# Shaping a nanobody against a RelE/StbE family toxin

The surface this nanobody covers combines a helix, several strands and their neighbouring loops, mixing aromatic and aliphatic side chains with charged ones. It belongs to a bacterial RelE/StbE family mRNA interferase, the toxin of a type II toxin-antitoxin system.

Target sequence: MWNRKKNISEIINQINNQSKPYQLGKTNYFLRNSNKLLHKNIRQSVLVSTLYLLVNNPNEPSLYTHKLSFRDHISSKINKKYRLIWYYSKKTPKTIILIDIGNHDNVY

Starting nanobody: DVQLVESGGGLVHPGGSLRLSCAASGRTSNIDAMGWFRQAPGKDREFVAAIAKIDDRTYYADSVQGRFTISRDNDKNSVYLQMNSLKPEDTAVYYCAASRILYGLGKSERYDYWGRGTQVTVSS

Predicted starting complex, target first:
């Protein structure tokens, strides 16, 4: 049986190897928190699908993307409970910086 | 397990400039942001500026926007605060701080590590 489960870094690297309009960066906290949630609270297929949609078009309607009040941080839907928290890099063009996976009720 | 050491404080006349430095050592690989807070006598500790490690995105309090510039040196794990057009109201102890997360950076409780502080005095 092949290893079918991936960690967050492997998922991001695989997506970044695709020819997509955007590239993904991630903070250390994003890696720590998302690895805690992956395969437990969030299925790999759901997260991969969300990230593919995001790098193709952050404004894809099914993502329900909207700005948060703090410092141009942006929220996009993963599932009913969790959202991606991210922002556009000003330093690196066409780059999305993933900063957290937040509970829908705990968006600040 | 992260140590922060500030330097560069001192006495300066109004309108003058100072450059603060903060050197980080220890287990710095988990740090997502570094920043500066300040505290004047009898006042609460106040956010000044922060910088994101991943892309050098900067954040400033309104009171210092346009006068202060935060920057980083990747090679030395150091953060700097260039303070120009200093006013007597800028007089405070300036603290370096480090956060393991990027959001909430204006709130002191978000920062996991703190330096001992360096005094800045702006006086005629």
């Amino acid at each position: 049986m092949w290893n079918r489960k991936k960690n967050i870094s492997e998922i991001i690297n695989q997506i970044n190897n695709q020819s997509k309009p955007y590239q993904l960066g991630k903070t250390n906290y994003f890696l720590r928190n998302s690895n805690k949630l992956l395969h437990k609270n969030i299925r790999q297929s759901v997260l991969v699908s969300t990230l593919y949609l995001l790098v193709n078009n952050p404004n894809e309607p099914s993502l329900y993307t909207h700005k948060l009040s703090f410092r141009d941080h942006i929220s996009s839907k993963i599932n009913k409970k969790y959202r991606l928290i991210w922002y556009y890099s000003k330093k690196t063009p066409k780059t999305i910086i993933l900063i957290d996976i937040g509970n829908h009720d705990n968006v600040y | 397990d992260v140590q922060l050491v500030e330097s560069g404080g001192g006495l300066v006349h109004p309108g003058g400039s100072l450059r603060l430095s903060c050197a980080a050592s220890g287990r710095t690989s988990n740090i997502d942001a570094m920043g500066w807070f300040r505290q004047a006598p009898g006042k609460d500790r106040e956010f000044v500026a922060a910088i994101a490690k991943i892309d050098d995105r900067t954040y400033y309090a309104d009171s210092v926007q346009g006068r202060f510039t935060i920057s980083r040196d990747n090679d030395k794990n150091s953060v700097y605060l260039q303070m120009n057009s200093l006013k007597p109201e800028d007089t405070a102890v300036y603290y370096c701080a480090a956060s393991r997360i990027l959001y909430g950076l204006g709130k002191s409780e978000r920062y996991d590590y703190w330096g001992r502080g360096t005094q800045v005095t702006v006086s005629s």

All structures and binding effects described here are predicted rather than measured. Residues are numbered sequentially along each chain, not by an antibody scheme. Each mutant is made from, and compared with, the baseline: the best design so far.

## Glutamate in place of Leu102

Q: What does a negative charge do here in the binder's CDR3?

A: Predicted binding is improved. Leu102 rests against target Thr27, Tyr87 and Ile99. Glutamate gives up Ile99 but hydrogen-bonds to Tyr87, taking over from binder Asp55, which gains a bond to the target's Lys90 backbone. Tyrosine offers both a ring and a hydroxyl, which may let it accommodate either side chain. This mutant becomes the baseline.

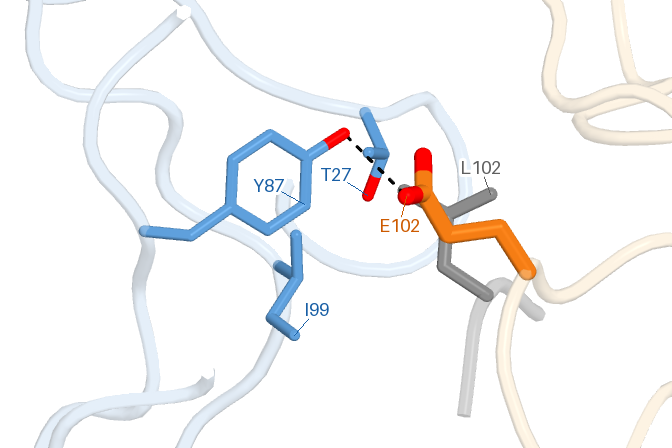
Glutamate (orange) in place of Leu102 (gray), with target Thr27, Tyr87 and Ile99 in blue. Dashes in these pictures mark polar contacts in a single prediction; the text follows the consensus of the predictions, so the two can differ.

## Glutamate in place of Asp55

Q: Does lengthening a CDR2 acid by one carbon matter?

A: The mutant is far less likely to bind, by the model. Asp55 hydrogen-bonds to target Ser89 and the Lys90 backbone, whereas the mutant cannot be placed reliably. The extra reach may fit poorly in this baseline, which keeps aspartate.

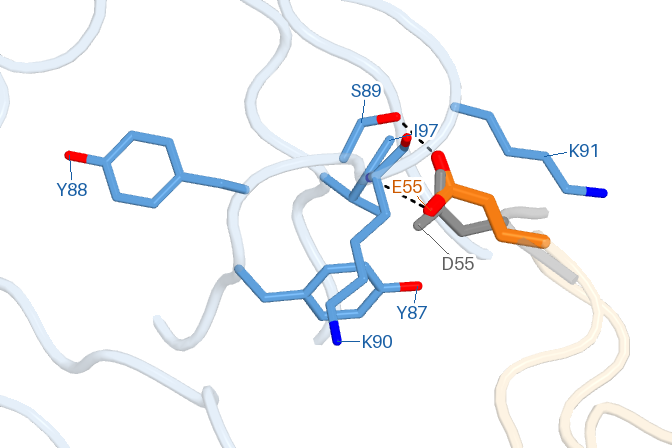
Glutamate in place of Asp55, near target Tyr87, Ser89 and Lys90.

## Histidine in place of Ile31, glutamines in place of Arg57 and Tyr59, valine in place of Ile101

Q: How do these mutations across all three CDRs fare?

A: Predicted binding is reduced, and the baseline stays. Binder positions 31, 59 and 101 keep their contacts, but position 57 loses its salt bridge to target Asp72, its bond to the Tyr88 backbone and its contact with Tyr87. That loss is a plausible cause, though it is not isolated.

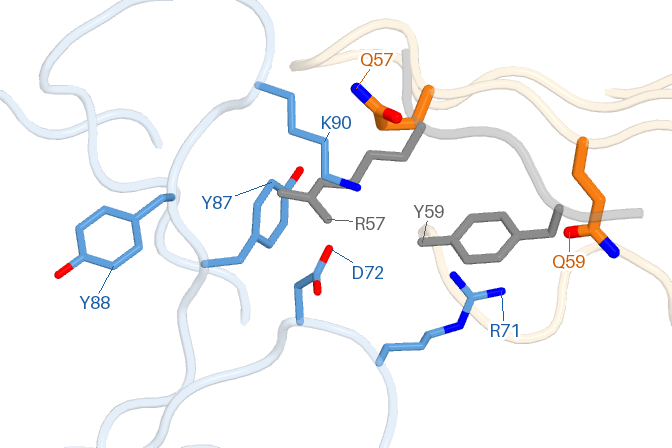
Glutamines in place of Arg57 and Tyr59, near target Arg71, Asp72 and Tyr87.

## Aspartates in place of Asn30 and Ile54, leucines in place of Asp32 and Glu102

Q: What follows from relocating the binder's negative charges?

A: Predicted binding is greatly reduced. In the baseline, which is retained, binder Asp32 hydrogen-bonds to target Asn28 and Tyr29, and binder Ile54 makes a nonpolar contact with target Ile97. The mutant has no dependable bound arrangement, so blame cannot be assigned.

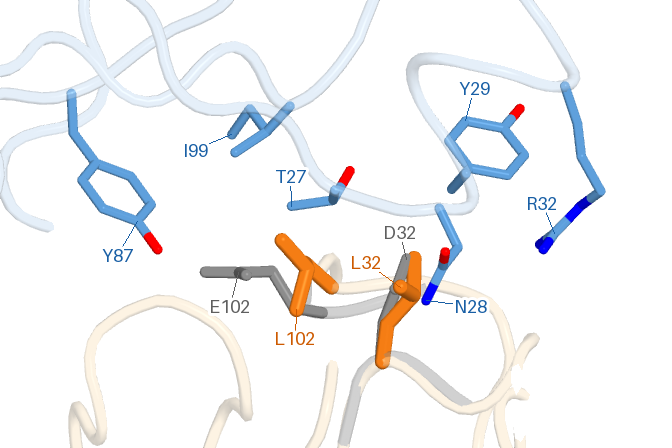
Leucines in place of Asp32 and Glu102, overlaid on the baseline pose near target Asn28, Tyr29 and Tyr87.

## Tyrosine in place of Arg100

Q: What happens when a CDR3 positive charge becomes a neutral ring?

A: By the model, this mutant is less likely to bind. Tyrosine removes a like charge beside target Arg32 and preserves the backbone hydrogen bond to it, so the contacts do not explain the decline. The baseline keeps arginine.

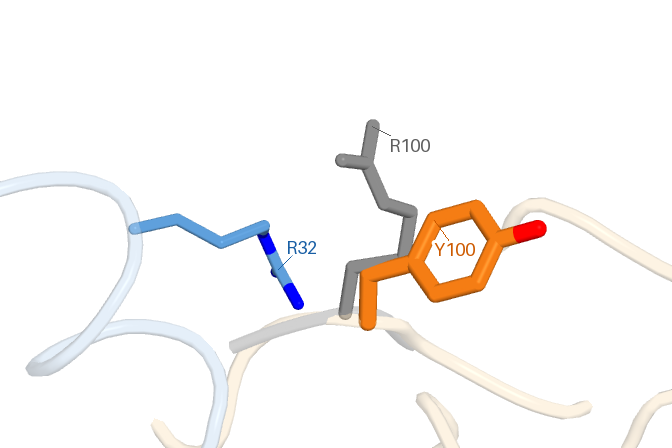
Tyrosine in place of Arg100, beside target Arg32.

## Glutamine in place of Ser29, threonine in place of Asp55, serine in place of Arg57, leucine in place of Tyr103

Q: How does a set that neutralizes two CDR2 charges perform?

A: Predicted binding is sharply reduced, with no trustworthy placement, and the baseline stands. The mutations remove the binder side chains that bond to target Ser89, Asp72 and Asp100. Losing several polar anchors together may be too costly.

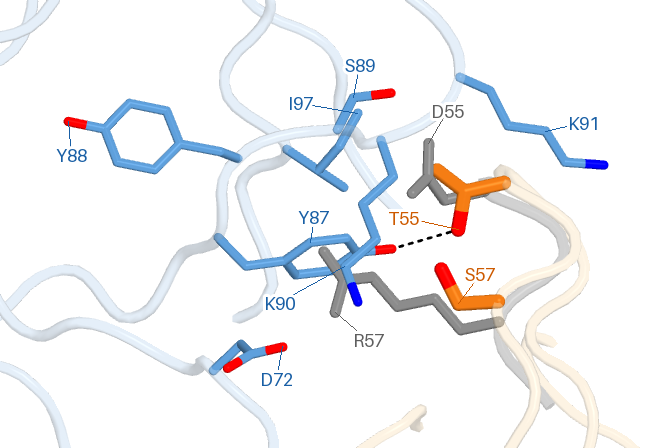
Threonine in place of Asp55 and serine in place of Arg57, near target Asp72, Tyr87 and Ser89.

## Tryptophan in place of Arg100

Q: What does the largest aromatic side chain do at this CDR3 position?

A: The model finds it far less likely to bind. The backbone hydrogen bond to target Arg32 disappears, and tryptophan only grazes that residue and target Tyr29, despite some new packing elsewhere. Together with the tyrosine result, this suggests that rings fit poorly here. The baseline is unchanged.

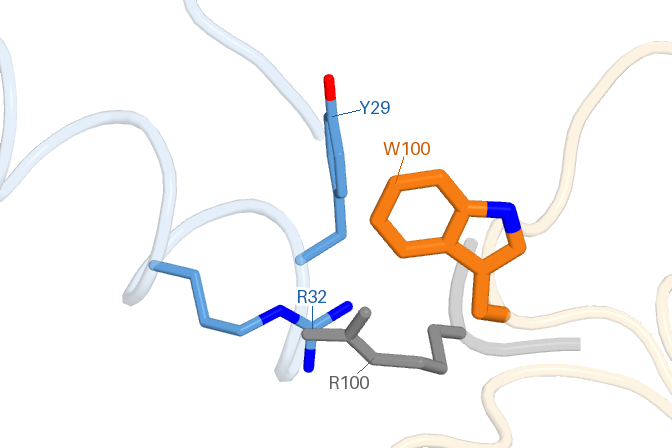
Tryptophan in place of Arg100, near target Tyr29 and Arg32.

## Methionine in place of Arg57

Q: Can a long, uncharged side chain stand in for this CDR2 arginine?

A: Predicted binding is greatly reduced, so arginine stays. Methionine still lies against target Tyr87 and Lys90 but cannot supply the salt bridge to Asp72 or the bond to the Tyr88 backbone. This single mutation suggests that arginine's charged, hydrogen-bonding tip matters beyond its packing.

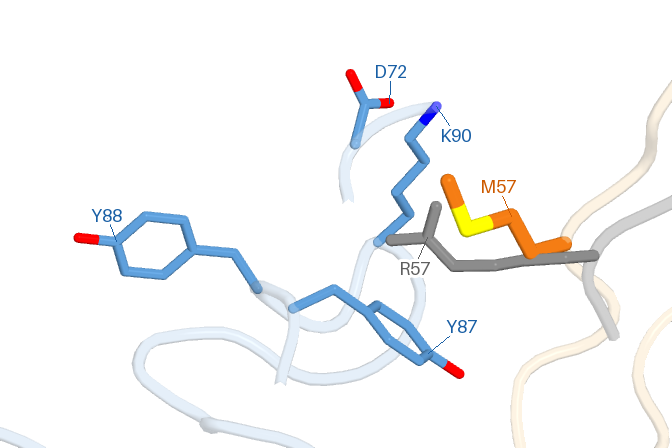
Methionine in place of Arg57, near target Asp72, Tyr87, Tyr88 and Lys90.

## Leucines in place of Ile31 and Ile54, tryptophan in place of Asp55, glutamine in place of Arg57

Q: What comes of reshaping CDR2 along with one CDR1 residue?

A: The mutant is much less likely to bind, by the model, and is set aside with its position uncertain. Glutamine cannot form the salt bridge to target Asp72, and tryptophan may crowd the target loop around Ser89, but their effects cannot be separated.

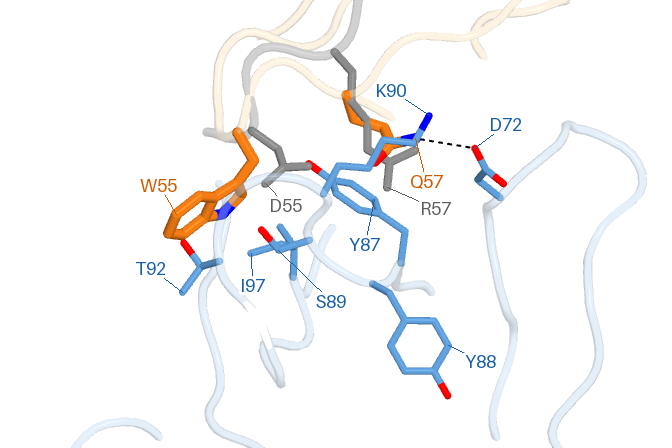
Tryptophan in place of Asp55 and glutamine in place of Arg57, near target Asp72, Tyr87 and Ser89.

## Tryptophan in place of Asn30, leucine in place of Arg57, phenylalanine in place of Ile101, lysine in place of Glu102

Q: How do hydrophobic replacements combine with a CDR3 charge reversal?

A: Predicted binding is heavily reduced, and no credible complex emerges. Target Asp72 again loses its arginine partner, a likely contributor, while the rings and lysine remain untested individually. The baseline holds.

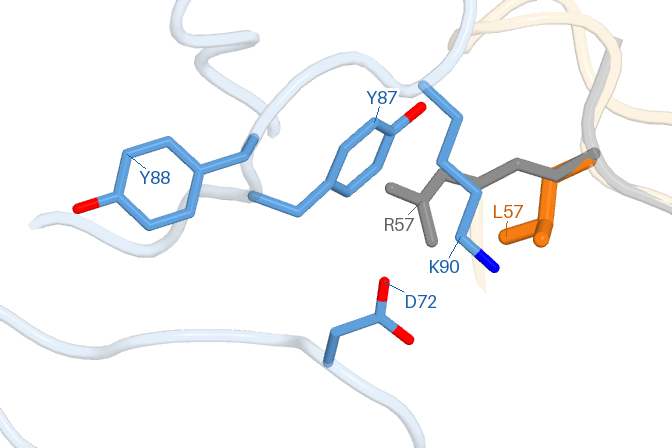
Leucine in place of Arg57, overlaid on the baseline pose near target Asp72 and Tyr87.

## Leucines in place of Arg100 and Glu102, serine in place of Ile101, isoleucine in place of Tyr103

Q: What does rewriting four consecutive CDR3 residues do?

A: This mutant is more likely to bind, by the model, and becomes the baseline. Binder Leu100 keeps the backbone bond to target Arg32 without the like charge, and binder Ser101 still meets target Tyr29. Binder Leu102 and Ile103 both reach target Ile99, although the hydrogen bond to target Asp100 goes. In CDR2, Asp55 regains its bond to target Tyr87. Better nonpolar packing and less repulsion may both help, but no single mutation earns the credit.

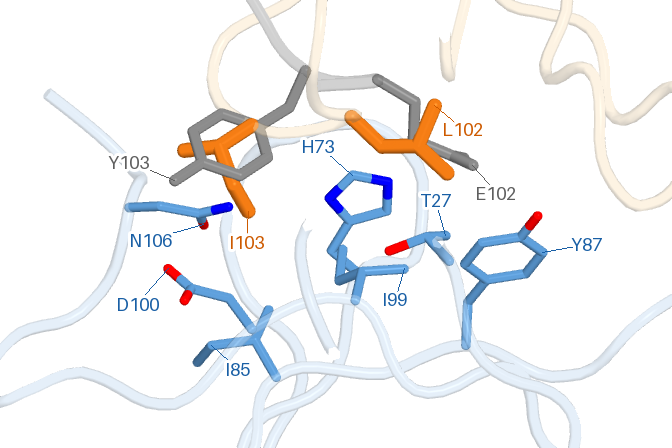
Isoleucine in place of Tyr103 and leucine in place of Glu102, near target Tyr87, Ile99 and Asp100.

## Valine in place of Ala52, glutamine in place of Asp55, tryptophan in place of Tyr59, leucine in place of Gly106

Q: How do larger side chains in CDR2 and CDR3 fare?

A: Predicted binding is strongly reduced, and none is kept. In the baseline, binder Tyr59 nestles against target Phe70, Arg71 and His73, hydrogen-bonding to the last, while binder Ala52 and Gly106 skim target Tyr87 and Phe70, respectively. Crowding is possible, but the mutant's placement is too uncertain to tell.

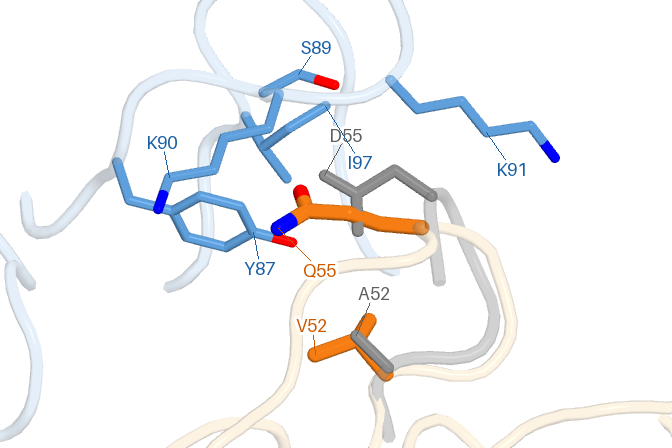
Glutamine in place of Asp55 and valine in place of Ala52, overlaid on the baseline pose near target Tyr87 and Ser89.

## Threonine in place of Ser29, arginine in place of Lys53, glutamates in place of Asp55 and Gly104

Q: What do three conservative mutations and a new CDR3 acid do together?

A: Predicted binding is improved, and all four enter the baseline. Binder Glu55 leaves target Tyr87, hydrogen-bonds to Ser89 and Thr92, and leans on Lys91. Binder Glu104 meets target Tyr108, where glycine had no lasting contact. Binder Thr29 and Arg53 only brush target Asn28, and binder Asp32 trades its bonds there for one to target Thr27. Glu55 alone did badly earlier, so either its effect depends on context or the other mutations outweigh it.

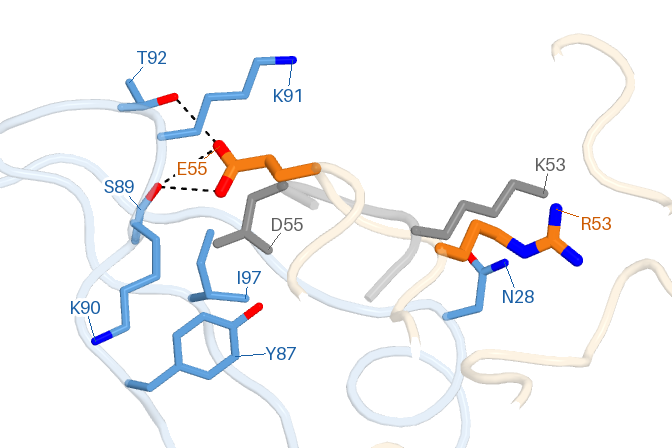
Glutamate in place of Asp55 and arginine in place of Lys53, near target Asn28, Ser89, Lys91 and Thr92.

## Glutamate in place of Asp32, aspartate in place of Glu55, threonine in place of Leu100, glycine in place of Glu104

Q: What happens when two reversions accompany new CDR1 and CDR3 mutations?

A: By the model, the mutant is far less likely to bind. The binder loses its hydrogen bonds to target Ser89 and Thr92, position 100's backbone bond to target Arg32 and position 104's contact with target Tyr108. A salt bridge from framework Asp62 to target Arg71 also goes. These scattered losses may add up, and the baseline remains.

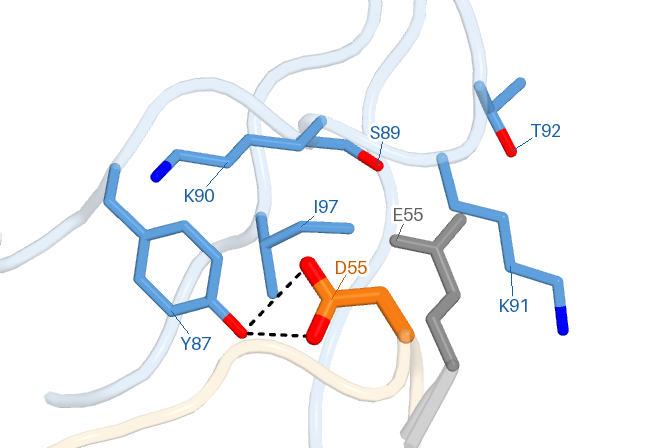
Aspartate in place of Glu55, near target Tyr87, Ser89 and Thr92.

## Asparagine in place of Asp32, isoleucine in place of Arg53, leucine in place of Tyr59, phenylalanine in place of Leu100

Q: How does a less charged, more hydrophobic binder perform?

A: Predicted binding is greatly reduced, with no convincing docked structure, so the baseline stays. Leucine cannot reproduce binder Tyr59's hydrogen bond to target His73, and phenylalanine puts another ring at binder position 100. Either could contribute, as could the lost charges.

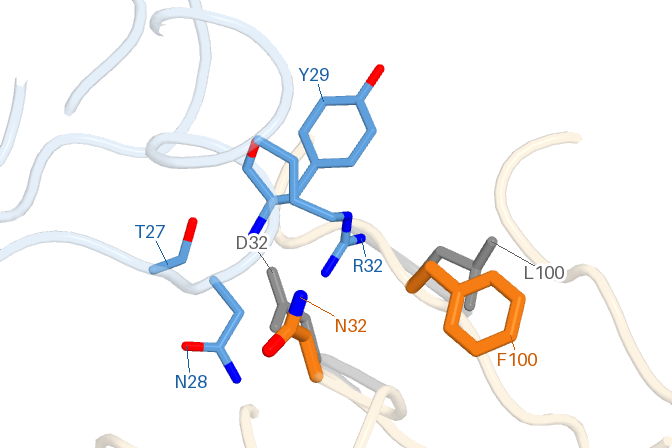
Asparagine in place of Asp32 and phenylalanine in place of Leu100, overlaid on the baseline pose near target Thr27, Tyr29 and Arg32.

## Aspartate in place of Asn30

Q: What does turning a CDR1 amide into an acid do?

A: Predicted binding is essentially unchanged. A hydrogen bond to target Arg32 becomes a salt bridge, with packing preserved. The cost of stripping water from the charges may offset their attraction. The baseline keeps asparagine.

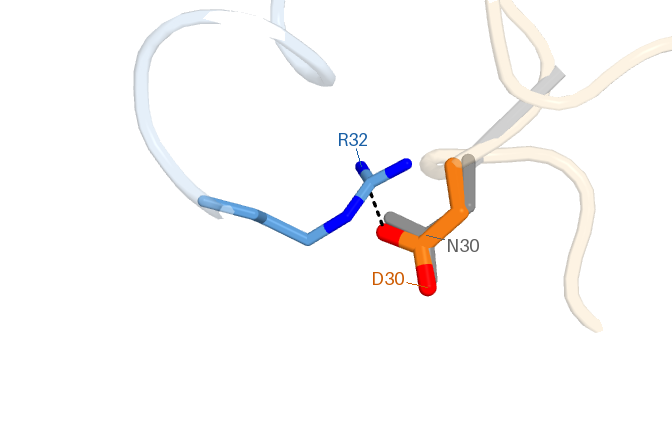
Aspartate in place of Asn30, beside target Arg32.

## The final design and what this target wants

The best design is far more likely to bind than the starting nanobody, by the model. It carries Thr29, Arg53, Glu55, Leu100, Ser101, Ile103 and Glu104, with Leu102 restored.

Final sequence: DVQLVESGGGLVHPGGSLRLSCAASGRTTNIDAMGWFRQAPGKDREFVAAIARIEDRTYYADSVQGRFTISRDNDKNSVYLQMNSLKPEDTAVYYCAASLSLIELGKSERYDYWGRGTQVTVSS

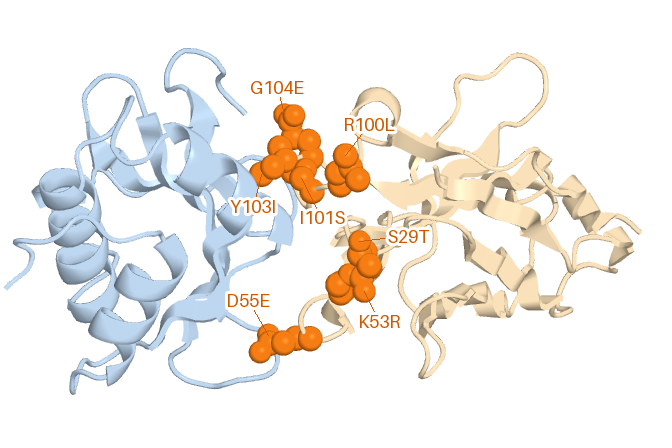
The final complex, with the target pale blue, the binder pale orange and side chains that differ from the start as orange spheres.

In CDR2, the predictions most clearly favor Arg57, since every mutant replacing it does worse. Its polar partner varies, from target Asp72 earlier to the Arg71 backbone in the final complex. They also favor binder Tyr59 against target Phe70, Arg71 and His73, binder Ile54 against target Ile97, and an acid at position 55 facing target Ser89, its preferred length apparently depending on context.

In CDR3, they favor aliphatic side chains: Leu100 beside target Arg32, and Leu102 and Ile103 over the target's Ile85, Tyr87 and Ile99, although glutamate also serves at position 102. In CDR1, they favor keeping Asp32 at the start of the target helix and accept asparagine or aspartate at position 30. They weigh against aromatic rings at binder position 100, uncharged replacements for Arg57, and removing several polar anchors at once.